Target, a cystatin domain-containing protein from Ancylostoma ceylanicum: MKTLVVILALCGLAYATNCPNLSEITKEDIDNVNTVALVTVSHAKGNVYKLNYAKYFDVTKTPPPTEYEHSRTLTIECGNKLEDFDYILGCKTETIDCKFARRYDKLTPEEKKLLKIEQ

Starting design, a 65-residue minibinder: LIEQIRRLTRDYRRLMAIFREQKRRLRALGAGDPEIREGIEAIEEVERENEREYRRRLRALLAAA

This is the structural model for those sequences.
């Protein structure tokens, strides 16, 4: 019984899935996602952010989606906070399972190389 | 034309399903919390924007036929 409770608690922590990492993007980060996009973030309320998609980067194994050009929302399910800036957003399942959110203005030359951004 | 309409509608329906899931997760965090309710309202505003854009694109495709 007590061992099962500990296991369920650990499974509960893994169940909180939409917590993008805000740190420097690595090759592994890109390999773990299906979409990578440039988005403009505005804070809506609490843990909900409005996203305006500007473009997709063709840097994953999955071709960029045919986009419906609309505003979307991002709900961050951990304590991470986004600012009202442009971000590089990487998602396994767009907006509900995102793995990284990196401020565009903080990209290093190596990150720009990974994203195929002309310098 | 018919394939363009099918893709447009499929993409719209997928996006609406994503908004529905986001709202479900927010309610699970605290359905009675006023900040959670305001977050749901923010999602619903973006849903309405997407519905208007879907209708606009559909009308444009039909008019081109």
């Amino acid at each position: 019984m007590k061992t099962l409770v500990v296991i369920l608690a650990l499974c509960g922590l893994a169940y909180a899935t939409n917590c993008p990492n805000l740190s420097e993007i690595t090759k592994e980060d890109i390999d773990n996602v299906n979409t990578v996009a440039l988005v403009t973030v505005s804070h809506a309320k609490g843990n909900v952010y409005k996203l305006n998609y500007a473009k997709y980067f063709d840097v994953t194994k999955t071709p960029p989606p045919t986009e419906y050009e609309h505003s979307r929302t991002l709900t961050i399910e951990c304590g991470n906070k986004l600012e009202d800036f442009d971000y590089i957003l990487g998602c396994k399942t767009e907006t509900i399972d995102c793995k990284f959110a990196r401020r565009y203005d903080k990209l290093t030359p190596e990150e720009k190389k990974l994203l195929k951004i002309e310098q | 034309l018919i394939e363009q309409i099918r893709r447009l509608t499929r993409d719209y329906r997928r996006l609406m399903a994503i908004f529905r899931e986001q709202k479900r997760r927010l309610r699970a965090l605290g359905a009675g919390d006023p900040e959670i309710r305001e977050g749901i309202e923010a999602i619903e505003e973006v849903e309405r924007e997407n519905e208007r854009e879907y209708r606009r694109r559909l009308r444009a495709l039909l008019a081109a036929a």

The site comprised target strands bearing V48, K50, T73, T75 and I96, together with nearby loops, notably the stretch from Y68 to R72. All structures were computed, as was each mutation's effect on binding; nothing was measured.

On helix 1 of the starting binder, L8 lay against target Y68, and L15 and F19 against target R72. Binder Q22 hydrogen-bonded to target T73 and T95, and binder R25 formed a salt bridge with target E77. On helix 2, V46 rested on target K50 and S71 to T73, while binder E49 and N50 hydrogen-bonded to target S71. Each mutant was built from, and compared with, the best design up to that point, termed the parent. Mutations always refer to the binder.

Carrying E53→R + Y54→F, the binder formed a predicted interaction with the target far weaker than the parent's. Both original helix 2 residues had only grazed target Y68, yet the mutant could not be placed with confidence. Such marginal contacts did not explain the loss, and the charge reversal was not separated from the removal of the tyrosine hydroxyl.

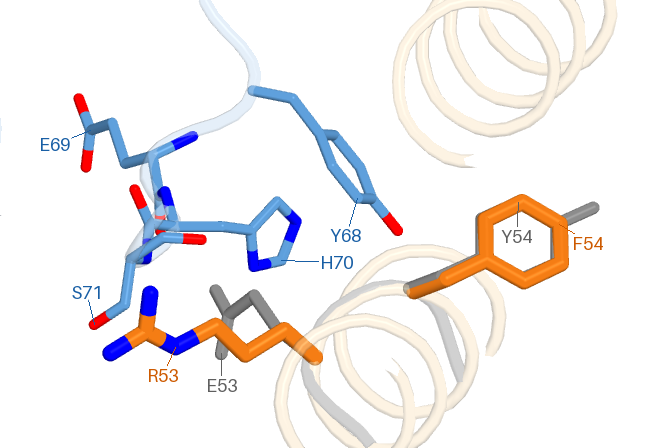
E53→R + Y54→F overlaid on the parent's pose near target Y68 to S71, with old side chains gray, new ones orange and target residues blue. Throughout, dashed lines are the polar contacts of just the one model drawn; the text goes by what most predictions agree on, which may be fewer bonds.

With L8→I + F19→I, predicted binding weakened sharply. Binder L8 had packed against target Y68, and binder F19 against target R72; the mutant gave no reliable complex. Isoleucine is also hydrophobic but branches close to the backbone, so it may have lacked the reach or shape needed at either position.

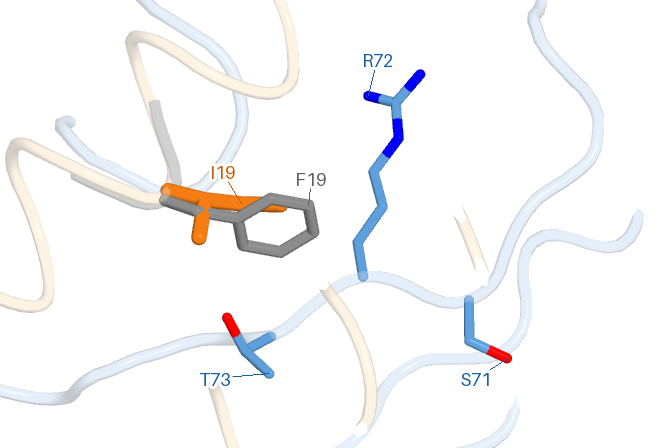
F19→I overlaid on the parent's pose, beside target S71, R72 and T73.

Per the model, L8→F + R24→Q lowered affinity considerably. Binder L8 had met target Y68, whereas binder R24 had no persistent partner, and the mutant's placement was uncertain. A rigid ring may have fitted poorly against the tyrosine, although the lost positive charge could also have mattered.

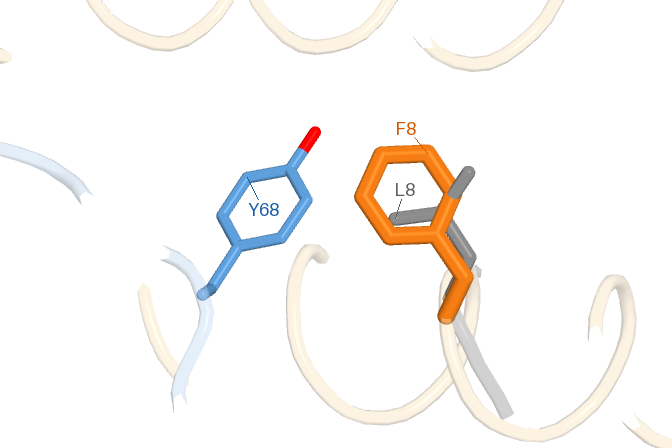
L8→F superposed on the parent's pose, next to target Y68.

Once L26→W + E35→R was introduced, the binder was predicted to hold the target much more loosely. In the parent, L26 rested on target T75, and E35 on helix 2 brushed target G46. No dependable arrangement emerged afterward. The indole may have crowded the strand, or the arginine may have been repelled by nearby target K45.

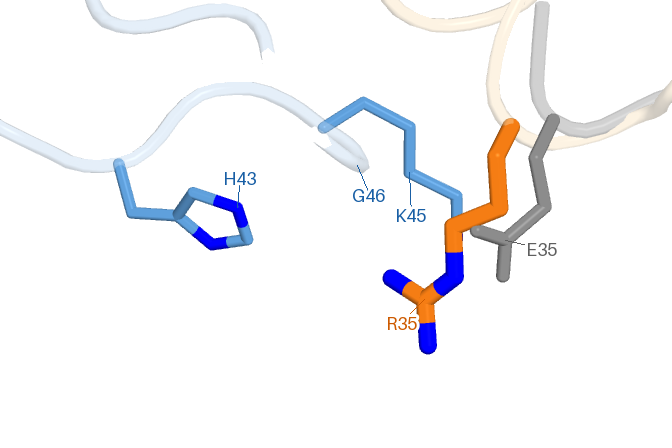
E35→R overlaid on the parent's pose, near target H43, K45 and G46.

Carrying L15→A + E49→L, the binder had a far weaker modelled interaction than the parent. Binder L15 had covered target H70 and R72, while binder E49 had paired with target K50 and hydrogen-bonded to target S71. Alanine offers little packing surface and leucine cannot make those polar bonds, so either could explain why no clear binding mode remained.

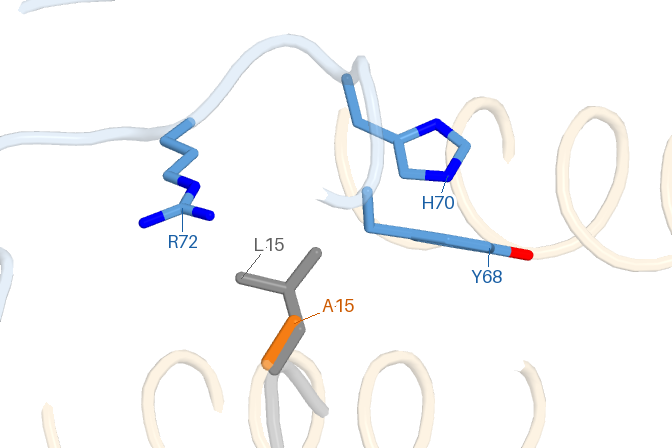
L15→A in the parent's pose, with target Y68, H70 and R72.

With L26→V + N50→I, computed binding fell steeply. Binder L26 had contacted target T75, and binder N50 had hydrogen-bonded to the backbone of target S71. The mutant could not be positioned reliably. Both replacements are β-branched, which can strain a helix, and the isoleucine side chain cannot hydrogen-bond; either feature may have contributed.

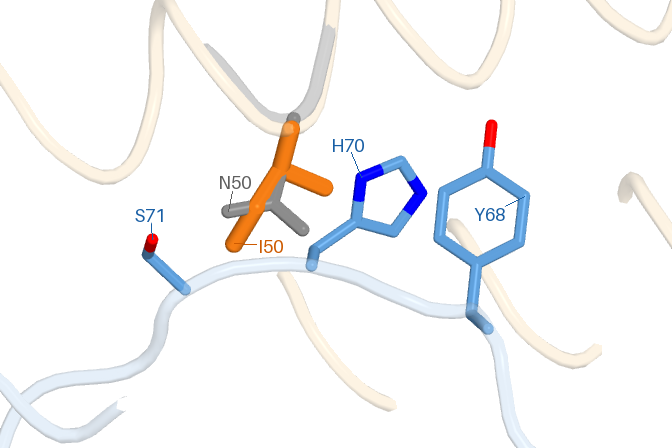
N50→I superposed on the parent's pose, near target Y68, H70 and S71.

Per the model, E35→D + R55→E lowered affinity for the target. Binder E35 had only skimmed target G46, and binder R55 had made no lasting contact, but the mutant's orientation was uncertain. The contacts offered no explanation.

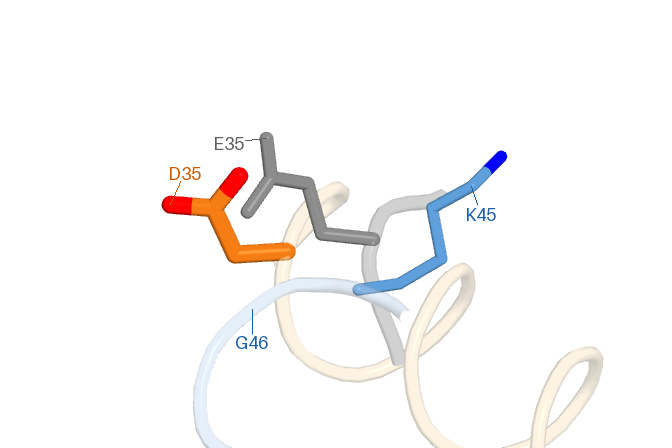
E35→D beside target K45 and G46.

Once R24→V + N50→T was in place, the binder was expected to bind much more loosely. Of the replaced residues, only N50 had a steady partner, the backbone of target S71, and no convincing complex was obtained. Threonine, though polar, may have been too short for that bond, or valine may have unsettled helix 1.

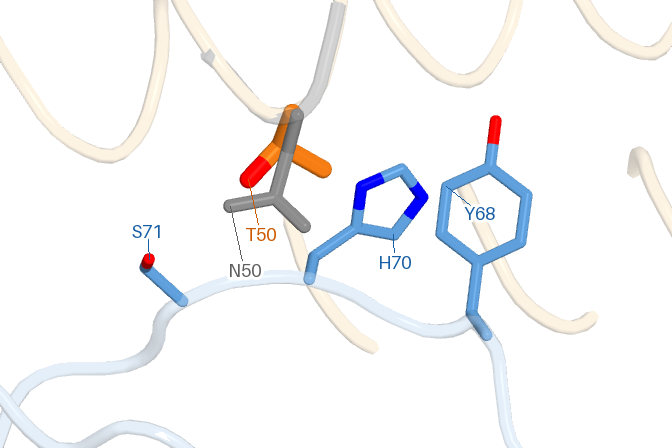
N50→T overlaid on the parent's pose, with target Y68, H70 and S71.

Carrying L26→R + E38→D, the binder made a much weaker predicted interaction than the parent. Binder L26 and E38 had leaned on target T75 and K45, respectively, and the mutant had no well-defined placement. Tryptophan, valine and arginine at position 26 had each accompanied a loss, suggesting that leucine suited the small threonine surface, although none was tested alone.

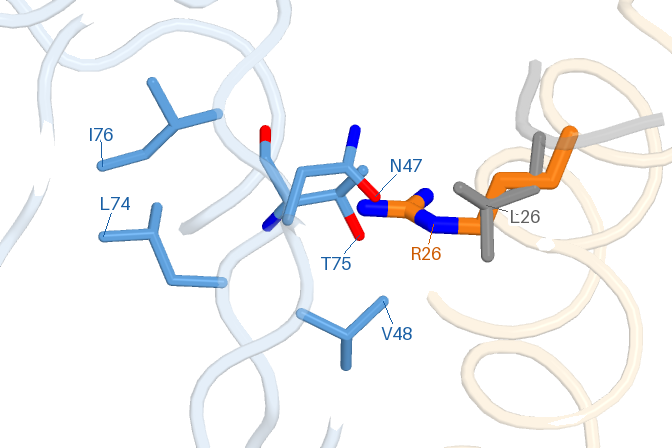
L26→R in the parent's pose, near target N47, V48 and T75.

With D11→H + A42→Y, predicted binding improved greatly, and this mutant became the parent. On helix 2, A42 had scarcely reached target A44 and V48, whereas the tyrosine packed against target A44, K45, V48 and K50. On helix 1, D11 had lacked a stable partner and H11 only brushed target E69. The binder also shifted: its R14 formed a salt bridge with target E94, its I18 packed against the same glutamate, and its Q22 met target T75. Binder L15 and F19 left target R72, and binder E38 left target K45. A ring spread over small hydrophobic residues and lysine methylenes plausibly helped, but the mutations were not tested separately.

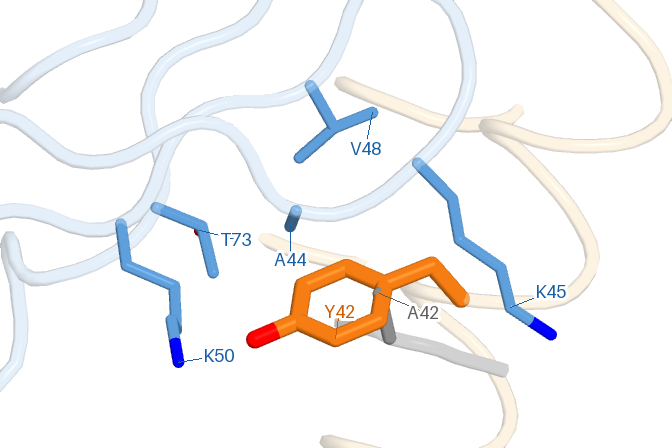
A42→Y among target A44, K45, V48, K50 and T73.

Per the model, R25→K + L29→T greatly reduced affinity. Binder R25 had formed a salt bridge with target E77 and a hydrogen bond to the backbone of target I96, while binder L29 lay against that glutamate. No trustworthy complex resulted. Lysine keeps the charge but lacks the branched guanidinium that may have linked these partners, and threonine offers less packing surface than leucine.

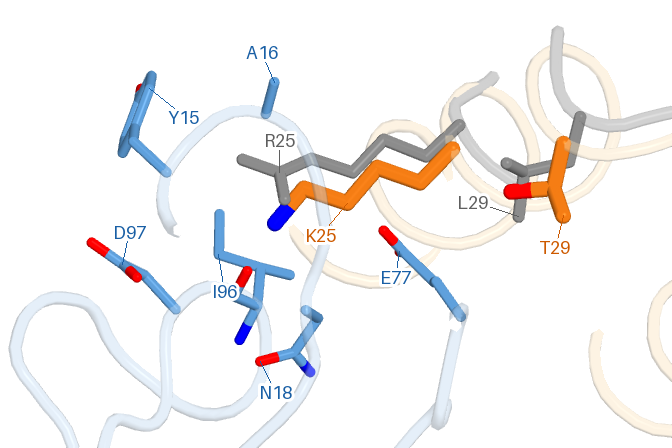
R25→K + L29→T overlaid on the parent's pose, near target A16, E77 and I96.

Once R25→Q + V46→L was introduced, the modelled binder bound far more loosely. Binder R25 had engaged target E77 and I96, and binder V46 had sat on target T73; the mutant's position was unresolved. Glutamine cannot form the salt bridge, and leucine may have been too long for the space over the strand.

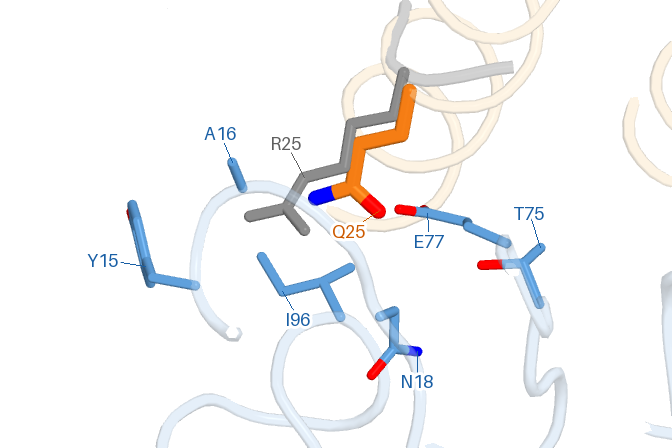
R25→Q superposed on the parent's pose, with target A16, T75, E77 and I96.

Carrying F19→H + N50→D, the binder formed a far stronger predicted interaction than the parent and replaced it. Binder F19 had rested on target T73, whereas the histidine hydrogen-bonded to target S71. Binder N50 had no steady partner in the shifted pose, but the aspartate formed a salt bridge with target R72, as did neighboring binder E49. Binder R7 also paired with target E67, binder Y42 exchanged target K50 for T73, and binder E35 left target N47. Better polar and charge matching to the target loop probably contributed, although neither mutation could be credited alone.

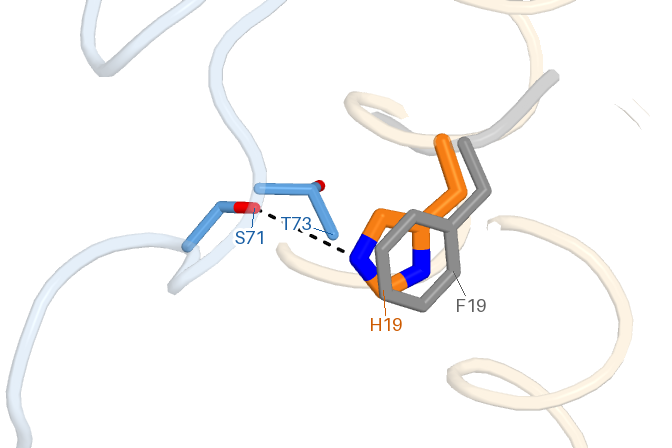
F19→H beside target S71 and T73.

With L8→T + L15→V, computed binding weakened. The leucines had packed against target Y68 and S71, respectively, and neither replacement kept a consistent contact. The shorter side chains apparently could not span the gap between helix 1 and the loop.

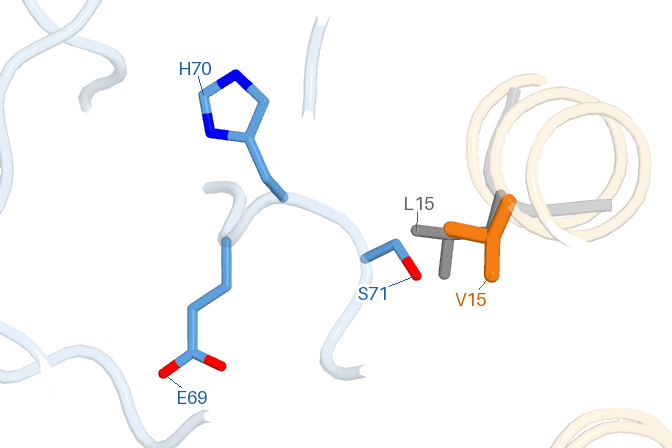
L15→V near target E69, H70 and S71.

Per the model, I18→H + E38→D lowered affinity steeply. Binder I18 had nestled against target S71, E94 and I96, but the histidine merely grazed the latter two. Binder D38 still met target K45, as the parent's glutamate had. Binder H11, R14 and H19 also lost their packing with target Y68, salt bridge with target E94 and hydrogen bond to target S71, respectively. This pattern suggested that helix 1 had loosened around position 18, without excluding an effect of the aspartate.

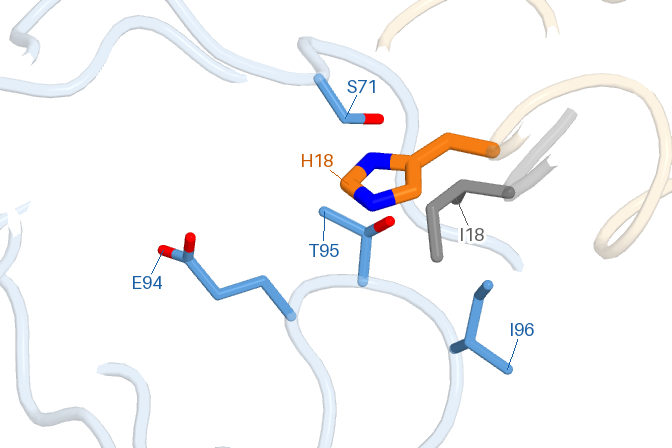
I18→H with target S71, E94, T95 and I96.

Once Y42→L + D50→Q was in place, the binder was predicted to bind much more loosely. Binder L42 kept target A44, K45 and V48, and traded target T73 for H43 and K50. Binder Q50 touched target E69 and hydrogen-bonded to the backbone of target S71, replacing the salt bridge with target R72. New packing appeared elsewhere, including binder L26 on target V48, but binder R7 and R14 lost their salt bridges with target E67 and E94. The added neutral contacts seemingly did not compensate for the lost charge pairs or aromatic ring.

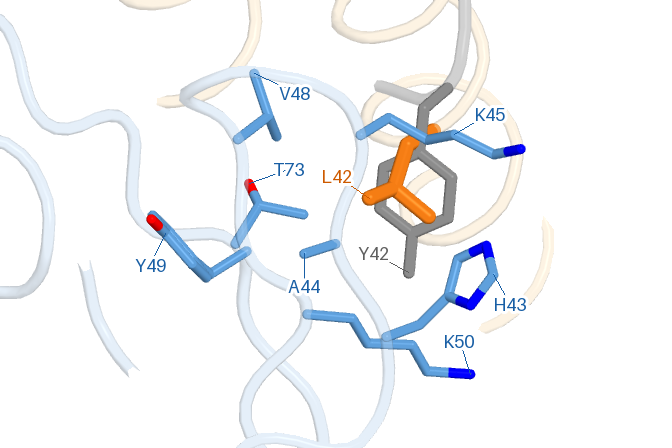
Y42→L among target H43, A44, K45, V48, K50 and T73.

Carrying R14→Q + I43→F, the binder had a far weaker computed interaction than the parent. Binder R14 had paired with target E94, and binder I43 had packed against target V48; the mutant could not be seated with any certainty. Loss of the charge, crowding by the phenyl ring, or both could have been responsible.

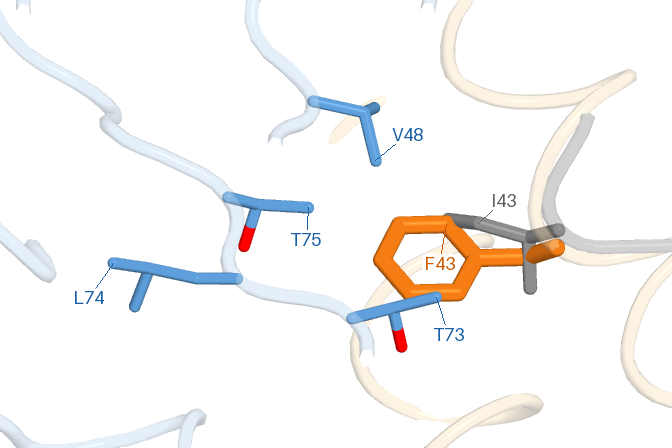
I43→F overlaid on the parent's pose, near target V48, T73, L74 and T75.

With H11→E + L29→Q, predicted binding declined. Both positions kept their packing, against target Y68 and E77 respectively. The glutamine added a hydrogen bond to the backbone of target E77, and binder R14 gained contact with target Y68. The contacts therefore did not explain the result, though a new negative charge near target E67 and E69 may have been unfavorable.

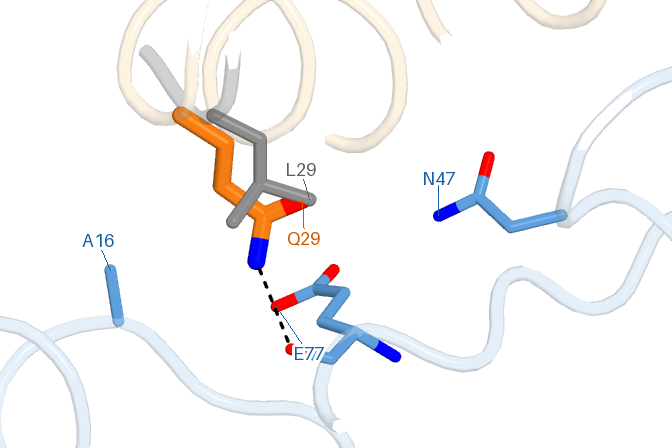
L29→Q beside target A16, N47 and E77.

Per the model, Y42→H + D50→Y caused a large drop in affinity. Binder Y42 had covered target A44, K45, V48 and T73, and binder D50 had paired with target R72. No credible binding geometry remained. Histidine offers a smaller, more polar ring, and tyrosine at position 50 adds bulk while removing the charge, so either could have been costly.

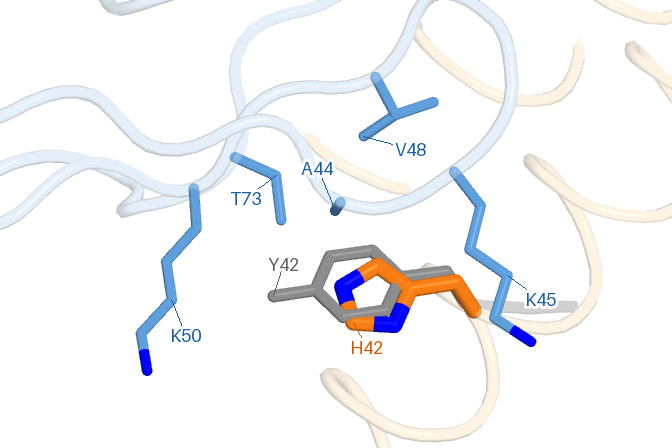
Y42→H superposed on the parent's pose, with target A44, K45, V48, K50 and T73.

The best design overall, predicted to bind far better than the start, carried D11→H + F19→H + A42→Y + N50→D: LIEQIRRLTRHYRRLMAIHREQKRRLRALGAGDPEIREGIEYIEEVEREDEREYRRRLRALLAAA

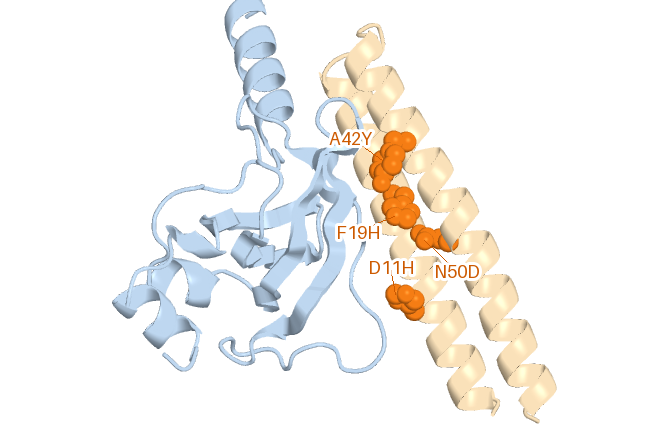
The whole final complex, with the target pale blue, the binder pale orange and side chains that differ from the start as orange spheres.

The predictions favored a binder that combined close packing on the target's strands with polar and charged partners around them. On helix 2, this meant tyrosine at 42 over target A44, K45, V48 and T73, compact aliphatic residues at 43 and 46, and acids at 49 and 50 facing target R72. On helix 1, it meant histidine at 19 for target S71, isoleucine at 18 against target E94 and I96, leucines at 8, 15, 26 and 29, and arginines at 14 and 25 for target E94 and E77. Binder H11 lay against target Y68. Binder R7, paired with target E67, and binder Q22, hydrogen-bonded to target T73 and T95, also belonged to the interface but were never varied.

The predictions disfavored shortening the contacting leucines, enlarging positions 26, 43 or 46, placing an acid at 11, and replacing I18, Y42 or the binder's salt-bridging residues, even where new contacts appeared. Because every mutant carried two mutations, these preferences for individual positions remained inferences.